Side-chain changes in an antibody Fv designed against an Aricia agestis protein

The target is ejaculatory bulb-specific protein 3-like from Aricia agestis, possibly a single domain of it: MTSAYDDIDDNFDHNSQLNDIKQLRQLLDCFLDKGYCTEVESHIKAHLPDQIITNCQNCDTVQKHFARIFFNNVKKNFPEEYEEYKKKYDLDGKHLESLEKAISTF

The starting design is an antibody Fv with heavy (HC) and light (LC) variable domains: VH: QVQLQESGPGLVKPSQTLSLTCTVSAYSITSFGQWNWIRQHPGKGLEWIGYIASSGFTKYNPSLKSRVTISRDTSKNQFSLKLSSVTAADTAVYYCARSLGLLVLDSWGQGTTLTVSS VL: DIQMTQSPSSLSASVGDRVTITCRASQNIYIFLAWYQQKPGKVPKPLIYSADTLLSGVPSRFSGSGSGTDFTLTISSLQPEDVATYFCHQELRSPYTFGAGTKLELK

Predicted starting complex, target first:
């Protein structure tokens, strides 16, 4: 299998997808094990632990932009689910603030 | 084809702790979803009590939070409700239910009636 | 807490009638609204989620509409098996509150 970072191909406007509140919630449900994942969403989800721990070191520019929009829109629209996301993916609480700083300009 | 079945006492005395168990068949409670408790008061509507997600994360109705604990036993494929310090206001039919995604409660148990009486 | 106000609390209608039930949220819930049917002596069953999306197996005479704070469940042509209490349920923010219900009866 090729790297899922390589398989996250942005032939699609991430701003449109992440700005649609229903699509954003469906993506978040996938990440939180609350709903089904599409094939693309499964690839993204599989790399979330590495992405968070490494400050997106292995992300390209498109993936960093995707992550920045995702965090901004989730915190704005689904603050309770953002707390759940942190408990699932940043167990020790040390990484998400650093990640958000690292991607803040992308 | 997931199946849920509540079990527990039908009668509890005031100030005691209600303990109910939901047994889940044909679907693992560690697969994706949320495992909810909901109650229906006599002549009234439905009230969401809380859930335990398949990940183990719990969320509770703030009005009940000080008295409620939802837990699971993954080896028995069961999840449970404890509600402490019950009063007559807790008399209701108690349901367990699975939700997928946005709390769409797609599978319900048959319900079990709890009466709080001296 | 987000309050969910249903109206009417009850209604009677004849087979073939168009039936409309409304639900108002006290705050913007976008499209995060579901409708449930509870037939007499039965457990609740979901009909519609995300305001307008029918669950699999729900008859096409049921439809949902609305966004923001005002939502509608419509039965285009009432059938005898549609006698039930209908509940709306907001899915945006805990506590995930239900409306008080609308009891639908045949004339």
């Amino acid at each position: 299998m090729t790297s899922a970072y390589d398989d996250i191909d942005d032939n699609f406007d991430h701003n449109s997808q992440l700005n649609d509140i229903k699509q954003l919630r469906q993506l978040l449900d996938c990440f939180l094990d609350k709903g089904y994942c599409t094939e693309v969403e499964s690839h993204i989800k599989a790399h979330l632990p590495d992405q968070i721990i490494t400050n997106c070191q292995n992300c390209d520019t498109v993936q960093k932009h995707f992550a920045r929009i995702f965090f901004n829109n989730v915190k704005k629209n689904f603050p309770e689910e953002y707390e759940e996301y942190k408990k699932k993916y940043d167990l020790d609480g040390k990484h998400l603030e650093s990640l958000e700083k690292a991607i803040s300009t992308f | 084809q997931v199946q849920l079945q509540e079990s527990g006492p039908g009668l509890v005395k005031p100030s005691q702790t209600l303990s109910l168990t939901c047994t889940v068949s044909a679907y693992s409670i560690t697969s994706f979803g949320q495992w909810n408790w909901i109650r229906q008061h006599p002549g009234k509507g439905l009230e969401w009590i809380g859930y335990i997600a398949s990940s183990g994360f719990t969320k509770y109705n703030p009005s009940l939070k000080s008295r409620v604990t939802i837990s699971r036993d993954t080896s028995k494929n069961q999840f449970s409700l404890k509600l402490s310090s019950v009063t007559a206001a807790d008399t209701a039919v108690y349901y367990c239910a699975r939700s997928l995604g946005l709390l769409v409660l797609d599978s319900w148990g048959q319900g079990t009636t709890l009466t709080v009486s001296s | 807490d987000i309050q969910m106000t249903q109206s009417p609390s009850s209604l009677s209608a004849s087979v073939g009638d168009r039936v409309t039930i409304t639900c108002r949220a006290s705050q913007n819930i976008y499209i995060f609204l579901a409708w449930y049917q509870q037939k007499p002596g039965k457990v609740p069953k979901p009909l519609i989620y995300s305001a307008d999306t029918l669950l699999s197996g729900v008859p096409s005479r049921f439809s949902g509409s609305g966004s923001g704070t005002d939502f509608t469940l419509t039965i285009s042509s009432l059938q005898p098996e549609d006698v039930a209490t209908y509940f709306c349920h907001q899915e945006l923010r805990s506590p995930y509150t239900f409306g008080a219900g609308t009891k639908l009866e045949l004339k």

Residues are numbered sequentially along each chain, and those without an HC or LC label belong to the target. The site comprises the helical residues Ile21, Lys22, Arg25, Asp29, Leu32, Asn77, Pro79, Glu80, Glu81 and Glu84, together with the loop residues Asp33 to Tyr36 and Phe78. The HC sits mainly over the loop around Lys34 and the acidic patch around Glu81, while the LC covers Ile21, Lys22, Arg25, Phe78 and Glu80. All structures and binding effects described here come from computation, not experiment. Each mutant is built on and compared with the current lead, which at first is the starting design.

1. LC E91L ranks far lower than the starting design. LC Glu91, in CDR-L3, only grazes Arg25, and with leucine there the complex cannot be modelled with confidence. The change removes a negative charge near an arginine, but so slight a contact does not explain so large an effect.

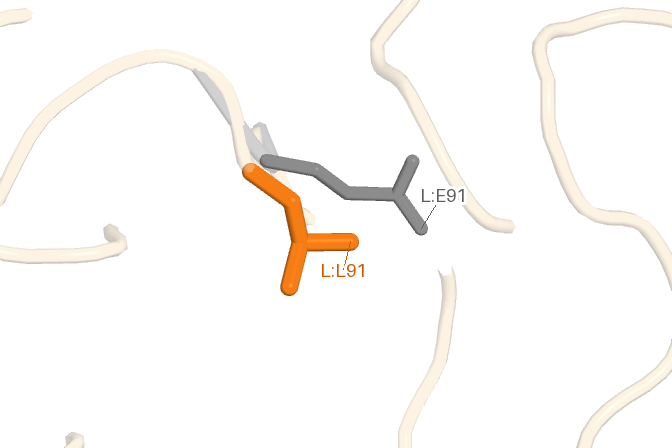
LC E91L overlaid on the earlier design's pose, with no target residue near enough to draw; close-ups show old side chains in gray, new ones in orange and target residues in blue. Each close-up shows one of several predicted models, with close polar atoms joined by dashes; the text goes by what most predictions agree on, which may be fewer bonds.

2. With LC R93N, predicted affinity is about the same. LC Arg93 in CDR-L3 lies at the fringe of Asn77, Pro79 and Glu80. The shorter, neutral asparagine rests against Glu80, and LC Glu91 gains a backbone hydrogen bond to Arg25. The positive charge appears dispensable here, but the change offers no advantage and is not kept.

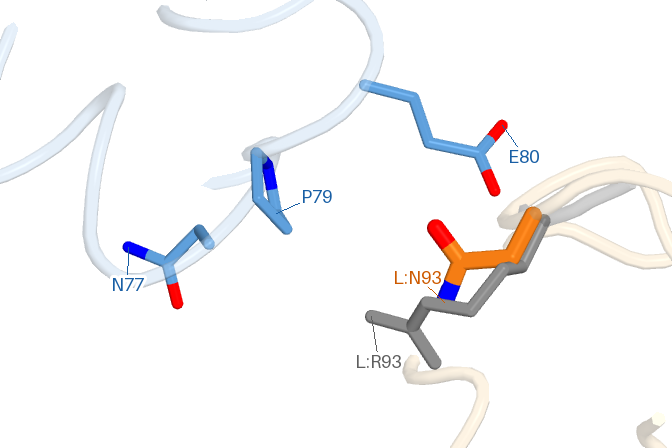
LC R93N with target Asn77, Pro79 and Glu80.

3. The mutant HC A53I/S54G with LC E91L ranks far worse. In CDR-H2, HC Ala53 only brushes Glu84 and HC Ser54 has no stable contact, while LC Glu91 is marginal to Arg25. The mutant has no reliable binding pose. Since LC E91L alone gives the same result, little can be concluded about the two HC changes.

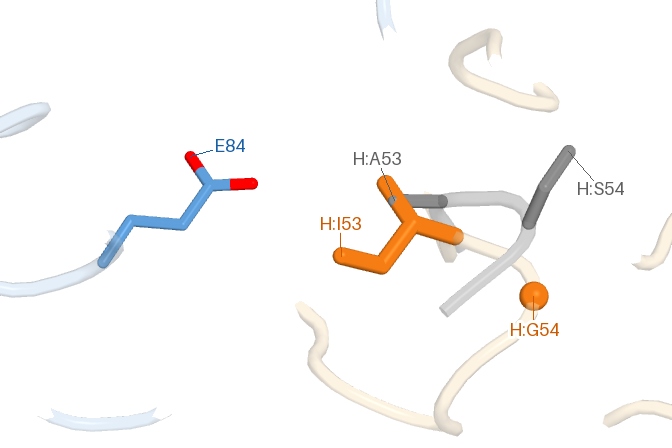
HC A53I/S54G overlaid on the earlier design's pose, with target Glu84.

4. Combining HC Q34Y/G101R with LC S50V is computed to be highly unfavorable. Originally HC Gln34 packs against Lys34, HC Gly101 forms a main-chain hydrogen bond with that same lysine, and LC Ser50 skims Lys22. No convincing complex emerges after the changes. Glycine lets a backbone approach closely, so a long, positive arginine beside Lys34 is a plausible culprit, although its effect is not isolated.

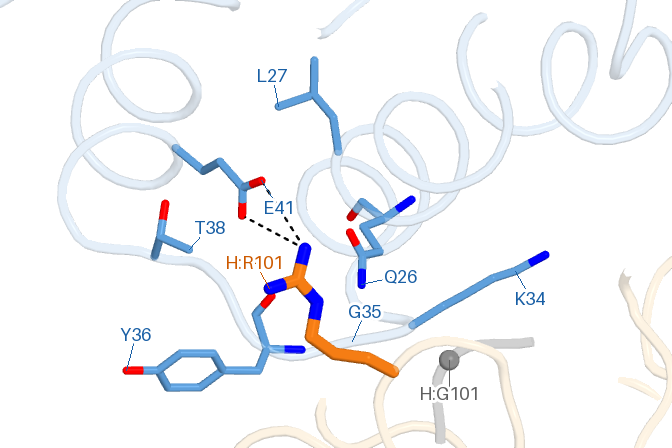
HC G101R with target Gln26, Leu27, Lys34, Gly35, Tyr36, Thr38 and Glu41.

5. Predicted affinity is much lower for LC Y96S. LC Tyr96, in CDR-L3, makes only glancing contact with Glu80 and Glu81, yet the serine mutant has no dependable pose. Target contacts do not account for this. The position usually lies where the two variable domains meet, so the ring may support the shape of the binding surface.

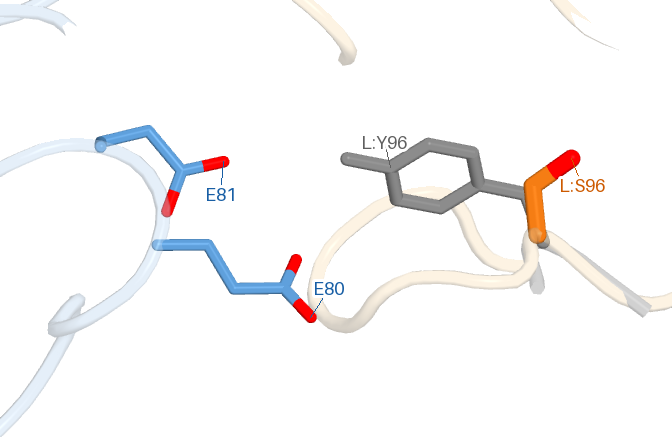
LC Y96S overlaid on the earlier design's pose, with target Glu80 and Glu81.

6. LC I31Y ranks lower. LC Ile31 in CDR-L1 packs against Lys22, whereas tyrosine finds no lasting contact, and LC Ser94 also loses a hydrogen bond to Glu80. A branched aliphatic group can lie along the hydrocarbon stem of a lysine; the larger ring apparently fits less well and may shift the LC.

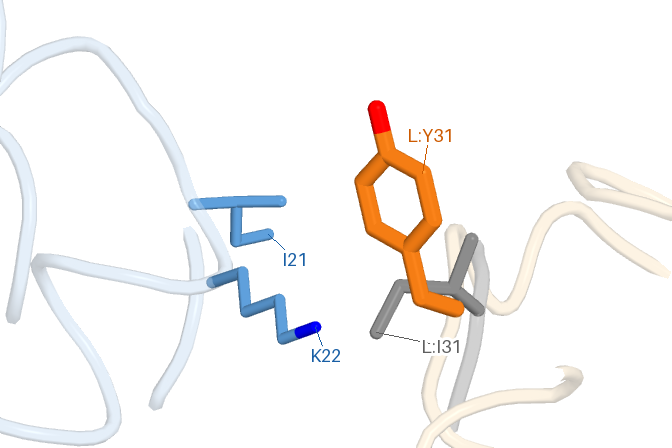
LC I31Y with target Ile21 and Lys22.

7. The mutant HC Q34M/F57D with LC E91L ranks better and becomes the current lead. HC Met34 preserves the glutamine's packing on Lys34, using a flexible, nonpolar side chain suited to the lysine stem. In CDR-H2, HC Phe57 lay against Glu84 and Lys87, and the aspartate replacing it forms a salt bridge with Lys87. LC Leu91 now hydrogen-bonds to Arg25 through its backbone. Nearby, HC Phe32 gains packing on Lys34, while HC Lys59 loses its salt bridge to Glu81. All three changes are carried forward, and none can be credited separately. LC E91L was strongly unfavorable alone, so its effect evidently depends on the surrounding sequence.

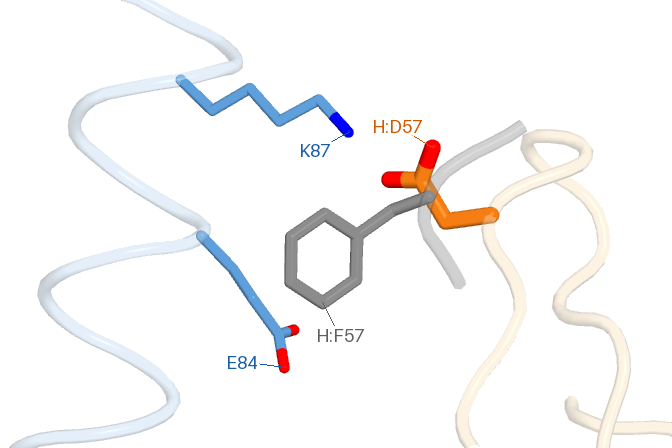
HC F57D with target Glu84 and Lys87.

8. Predicted affinity is higher with HC A53I, and this mutant takes over as the current lead. HC Ala53 has no regular contact in the preceding lead, whereas isoleucine just reaches Leu32 and Lys34. The added hydrocarbon may fill space at the edge of the loop, though these light contacts are an incomplete explanation. The gain comes despite the loss of HC Phe32 packing on Lys34 and of the salt bridge from HC Asp57 to Lys87, which therefore seems inessential. The same change appeared in mutant 3, where its companions obscured any effect it had.

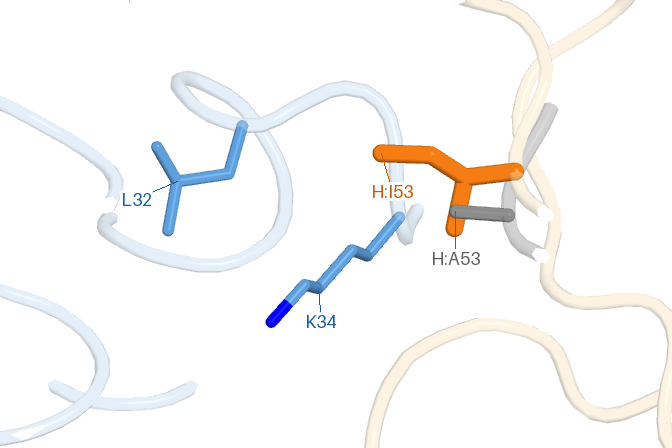
HC A53I with target Leu32 and Lys34.

9. LC F32Y is computed to be strongly unfavorable. LC Phe32 in CDR-L1 nestles among Ile21, Lys22, Arg25 and Phe78. Tyrosine keeps the Arg25 and Phe78 contacts and hydrogen-bonds to the Ile21 backbone, but no longer packs on Ile21 or Lys22. A backbone hydrogen bond from HC Leu102 to Arg25 also disappears, as does LC Ser50 packing on Lys22. Making room for the hydroxyl probably disturbs a snug fit, at a cost the new bond does not repay.

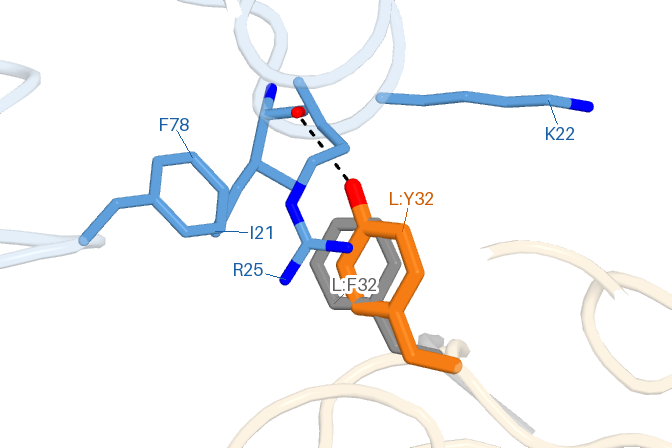
LC F32Y with target Ile21, Lys22, Arg25 and Phe78.

10. HC Y51K/G101R together with LC I31V ranks much worse. In the current lead, HC Tyr51 and HC Gly101 both hydrogen-bond to Lys34, and LC Ile31 rests on Lys22. The mutant cannot be placed confidently on the target. Two new positive side chains near Lys34 could repel it, and valine has less reach than isoleucine. HC G101R recurs from mutant 4, again with other changes that may share responsibility.

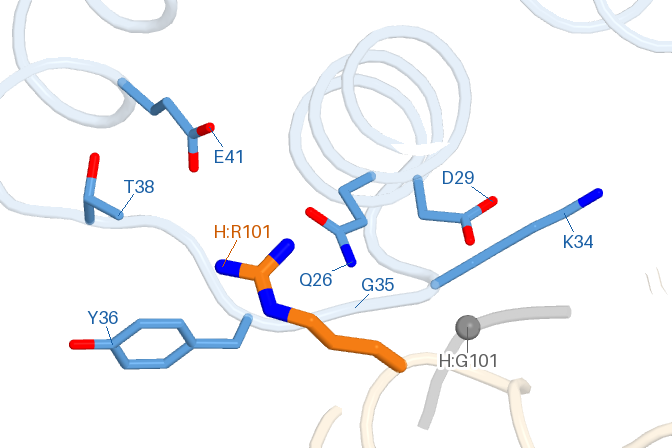
HC G101R with target Gln26, Asp29, Lys34, Gly35, Tyr36, Thr38 and Glu41.

11. For HC M34E, predicted affinity is far lower. HC Met34 in CDR-H1 packs against Lys34, and glutamate leaves no credible pose. An acid might seem a natural partner for lysine, but Asp33 is adjacent, and burying a charge costs hydration. Since both glutamine and methionine are accommodated, the position seems to suit an uncharged, flexible side chain.

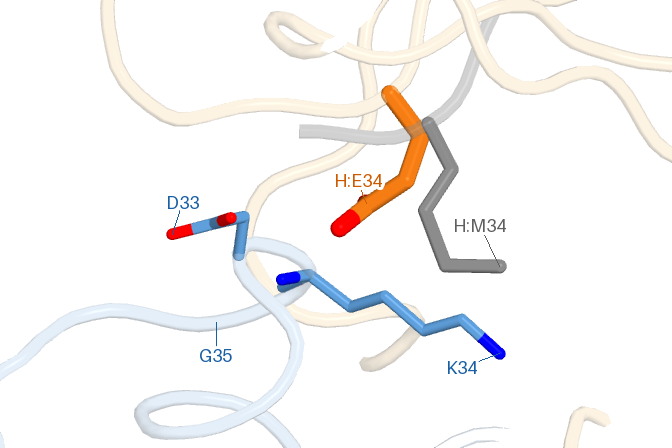
HC M34E with target Asp33, Lys34 and Gly35.

12. The combination of HC S55T and LC F32W/S94P ranks far lower. HC Thr55 reaches Asp33, which the serine did not, and LC Trp32 retains the packing partners of phenylalanine. LC Pro94 lies against Glu80 but lacks the backbone NH and hydroxyl with which serine can hydrogen-bond to it. LC Ser50 loses Lys22, LC Arg93 loses Pro79, and HC Lys59 moves away from the like-charged Lys34. The missing hydrogen bonds are a likely cost, although the bulk of tryptophan may also contribute.

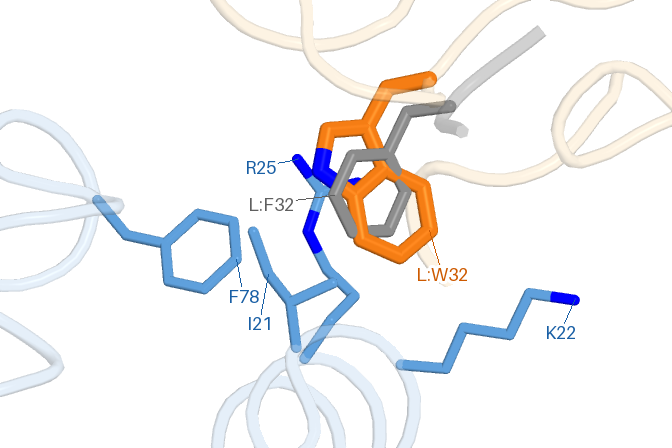
LC F32W with target Ile21, Lys22, Arg25 and Phe78.

13. HC G101D/L102G with LC S94N is computed to be very unfavorable. In CDR-H3, HC Asp101 merely grazes Asp29, Lys34 and Gly35, giving up the glycine's main-chain bond to Lys34. HC Gly102 keeps a backbone hydrogen bond to Arg25 but loses the leucine's packing there and its bond to Asp29. LC Asn94 scarcely reaches Glu80, to which the serine was hydrogen-bonded. LC Leu92 also loses its backbone bond to Arg25, and LC Arg93 its packing on Pro79. With both CDR3 loops loosened, the effect cannot be assigned to one change.

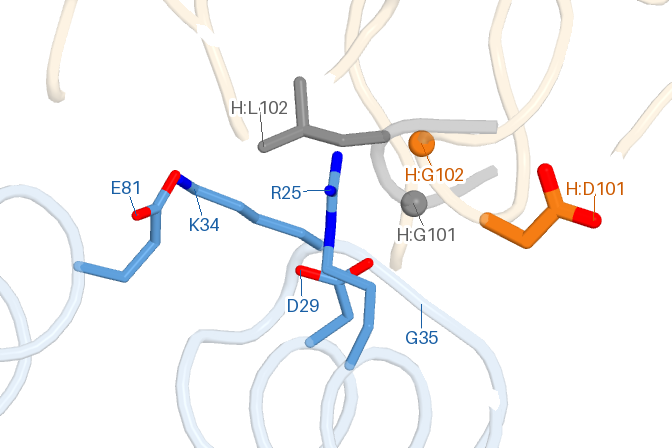
HC G101D/L102G with target Arg25, Asp29, Lys34, Gly35 and Glu81.

14. On its own, LC S94I ranks worse. Isoleucine makes only faint contact with Glu80, in place of the backbone and side-chain hydrogen bonds of serine. Several HC contacts appear to improve: HC Ile53 packs on Lys34, HC Asp57 regains Lys87, and HC Lys59 packs on Glu84 and leaves Lys34. These do not compensate, which suggests that the small hydroxyl side chain at Glu80 is important and is consistent with mutants 12 and 13.

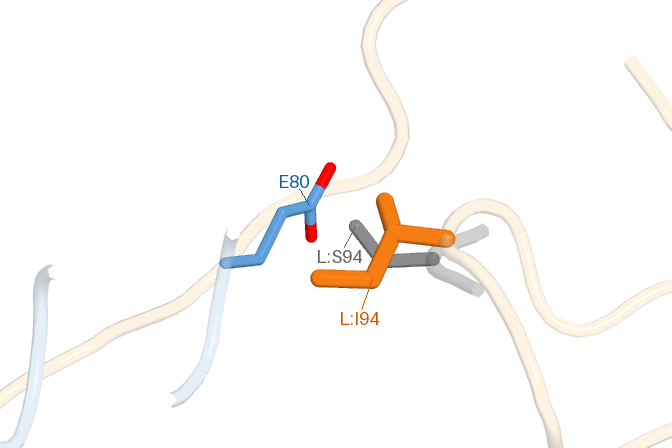
LC S94I with target Glu80.

15. Predicted affinity is lower with HC G33R. HC Gly33 in CDR-H1 forms a main-chain hydrogen bond with Asp33. Arginine loses this bond and forms no persistent contact, despite its complementary charge. The close approach probably depends on the small size or backbone freedom of glycine.

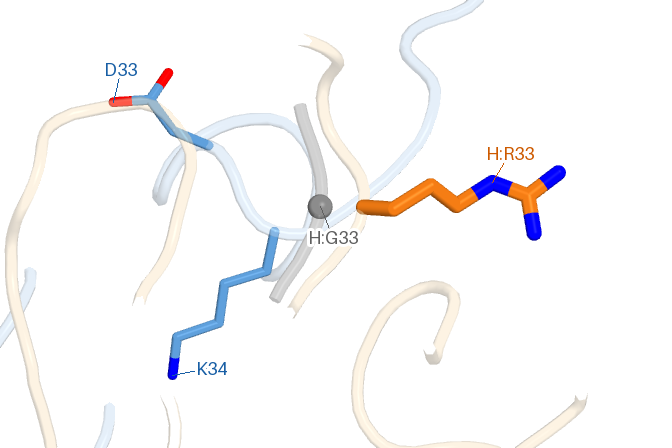
HC G33R with target Asp33 and Lys34.

16. The mutant LC Y30L/R93V/Y96H ranks lower. LC Leu30 still packs on Ile21 but cannot make the tyrosine's hydrogen bond to Asn77. LC Val93 gives up the arginine's packing on Pro79 and only brushes Glu80, while LC His96 loses the tyrosine's slight contact with Glu80 and Glu81. LC Ile31 gains packing on Ile21, but HC Leu102 and LC Leu92 both lose backbone bonds to Arg25. The lost polar contacts may explain the result, though the three changes are not separated.

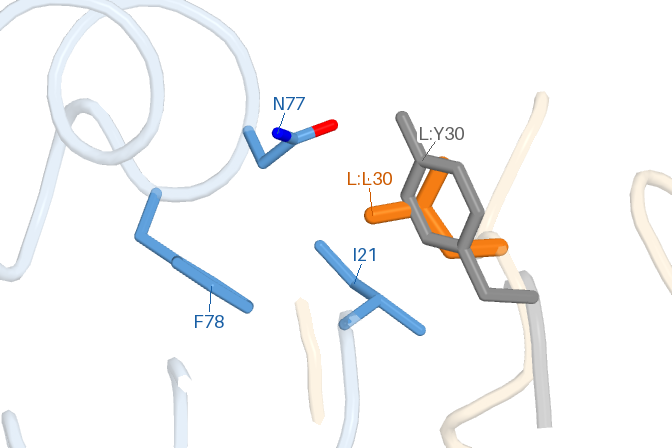
LC Y30L with target Ile21, Asn77 and Phe78.

The best design overall is mutant 8, carrying HC Q34M/A53I/F57D and LC E91L. It ranks far better than the starting design, and its interface is predicted with moderate confidence.

Final sequence: VH: QVQLQESGPGLVKPSQTLSLTCTVSAYSITSFGMWNWIRQHPGKGLEWIGYIISSGDTKYNPSLKSRVTISRDTSKNQFSLKLSSVTAADTAVYYCARSLGLLVLDSWGQGTTLTVSS VL: DIQMTQSPSSLSASVGDRVTITCRASQNIYIFLAWYQQKPGKVPKPLIYSADTLLSGVPSRFSGSGSGTDFTLTISSLQPEDVATYFCHQLLRSPYTFGAGTKLELK

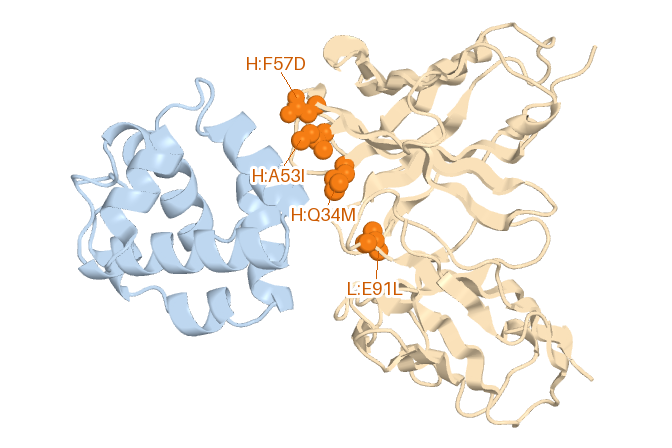
The whole final complex, with the target in pale blue, the binder in pale orange and side chains that differ from the start as orange spheres.

The predictions favor a binder that meets this target closely through its backbone. At the Asp33 and Lys34 loop, that means glycine at HC 33 and probably HC 101, with HC Tyr51 hydrogen-bonding to Lys34 and the uncharged HC Met34 and HC Ile53 alongside. Arg25 is held by the backbones of HC Leu102, LC Leu91 and LC Leu92. The surface formed by Ile21, Lys22, Arg25 and Phe78 favors phenylalanine at LC 32, flanked by LC Ile31 and LC Tyr30, whose hydroxyl reaches Asn77. The acidic patch is served by the hydrogen bonds of LC Ser94 to Glu80 and the salt bridges of HC Lys59 to Glu80 and Glu84. LC Tyr96 is best retained despite its slight contact, and LC Leu91 is supported only in the company of HC Met34 and HC Asp57.

The predictions disfavor new charges around Asp33 and Lys34, even apparently complementary ones, as well as larger side chains at LC 31 or LC 32 and loss of the hydroxyl at LC 94.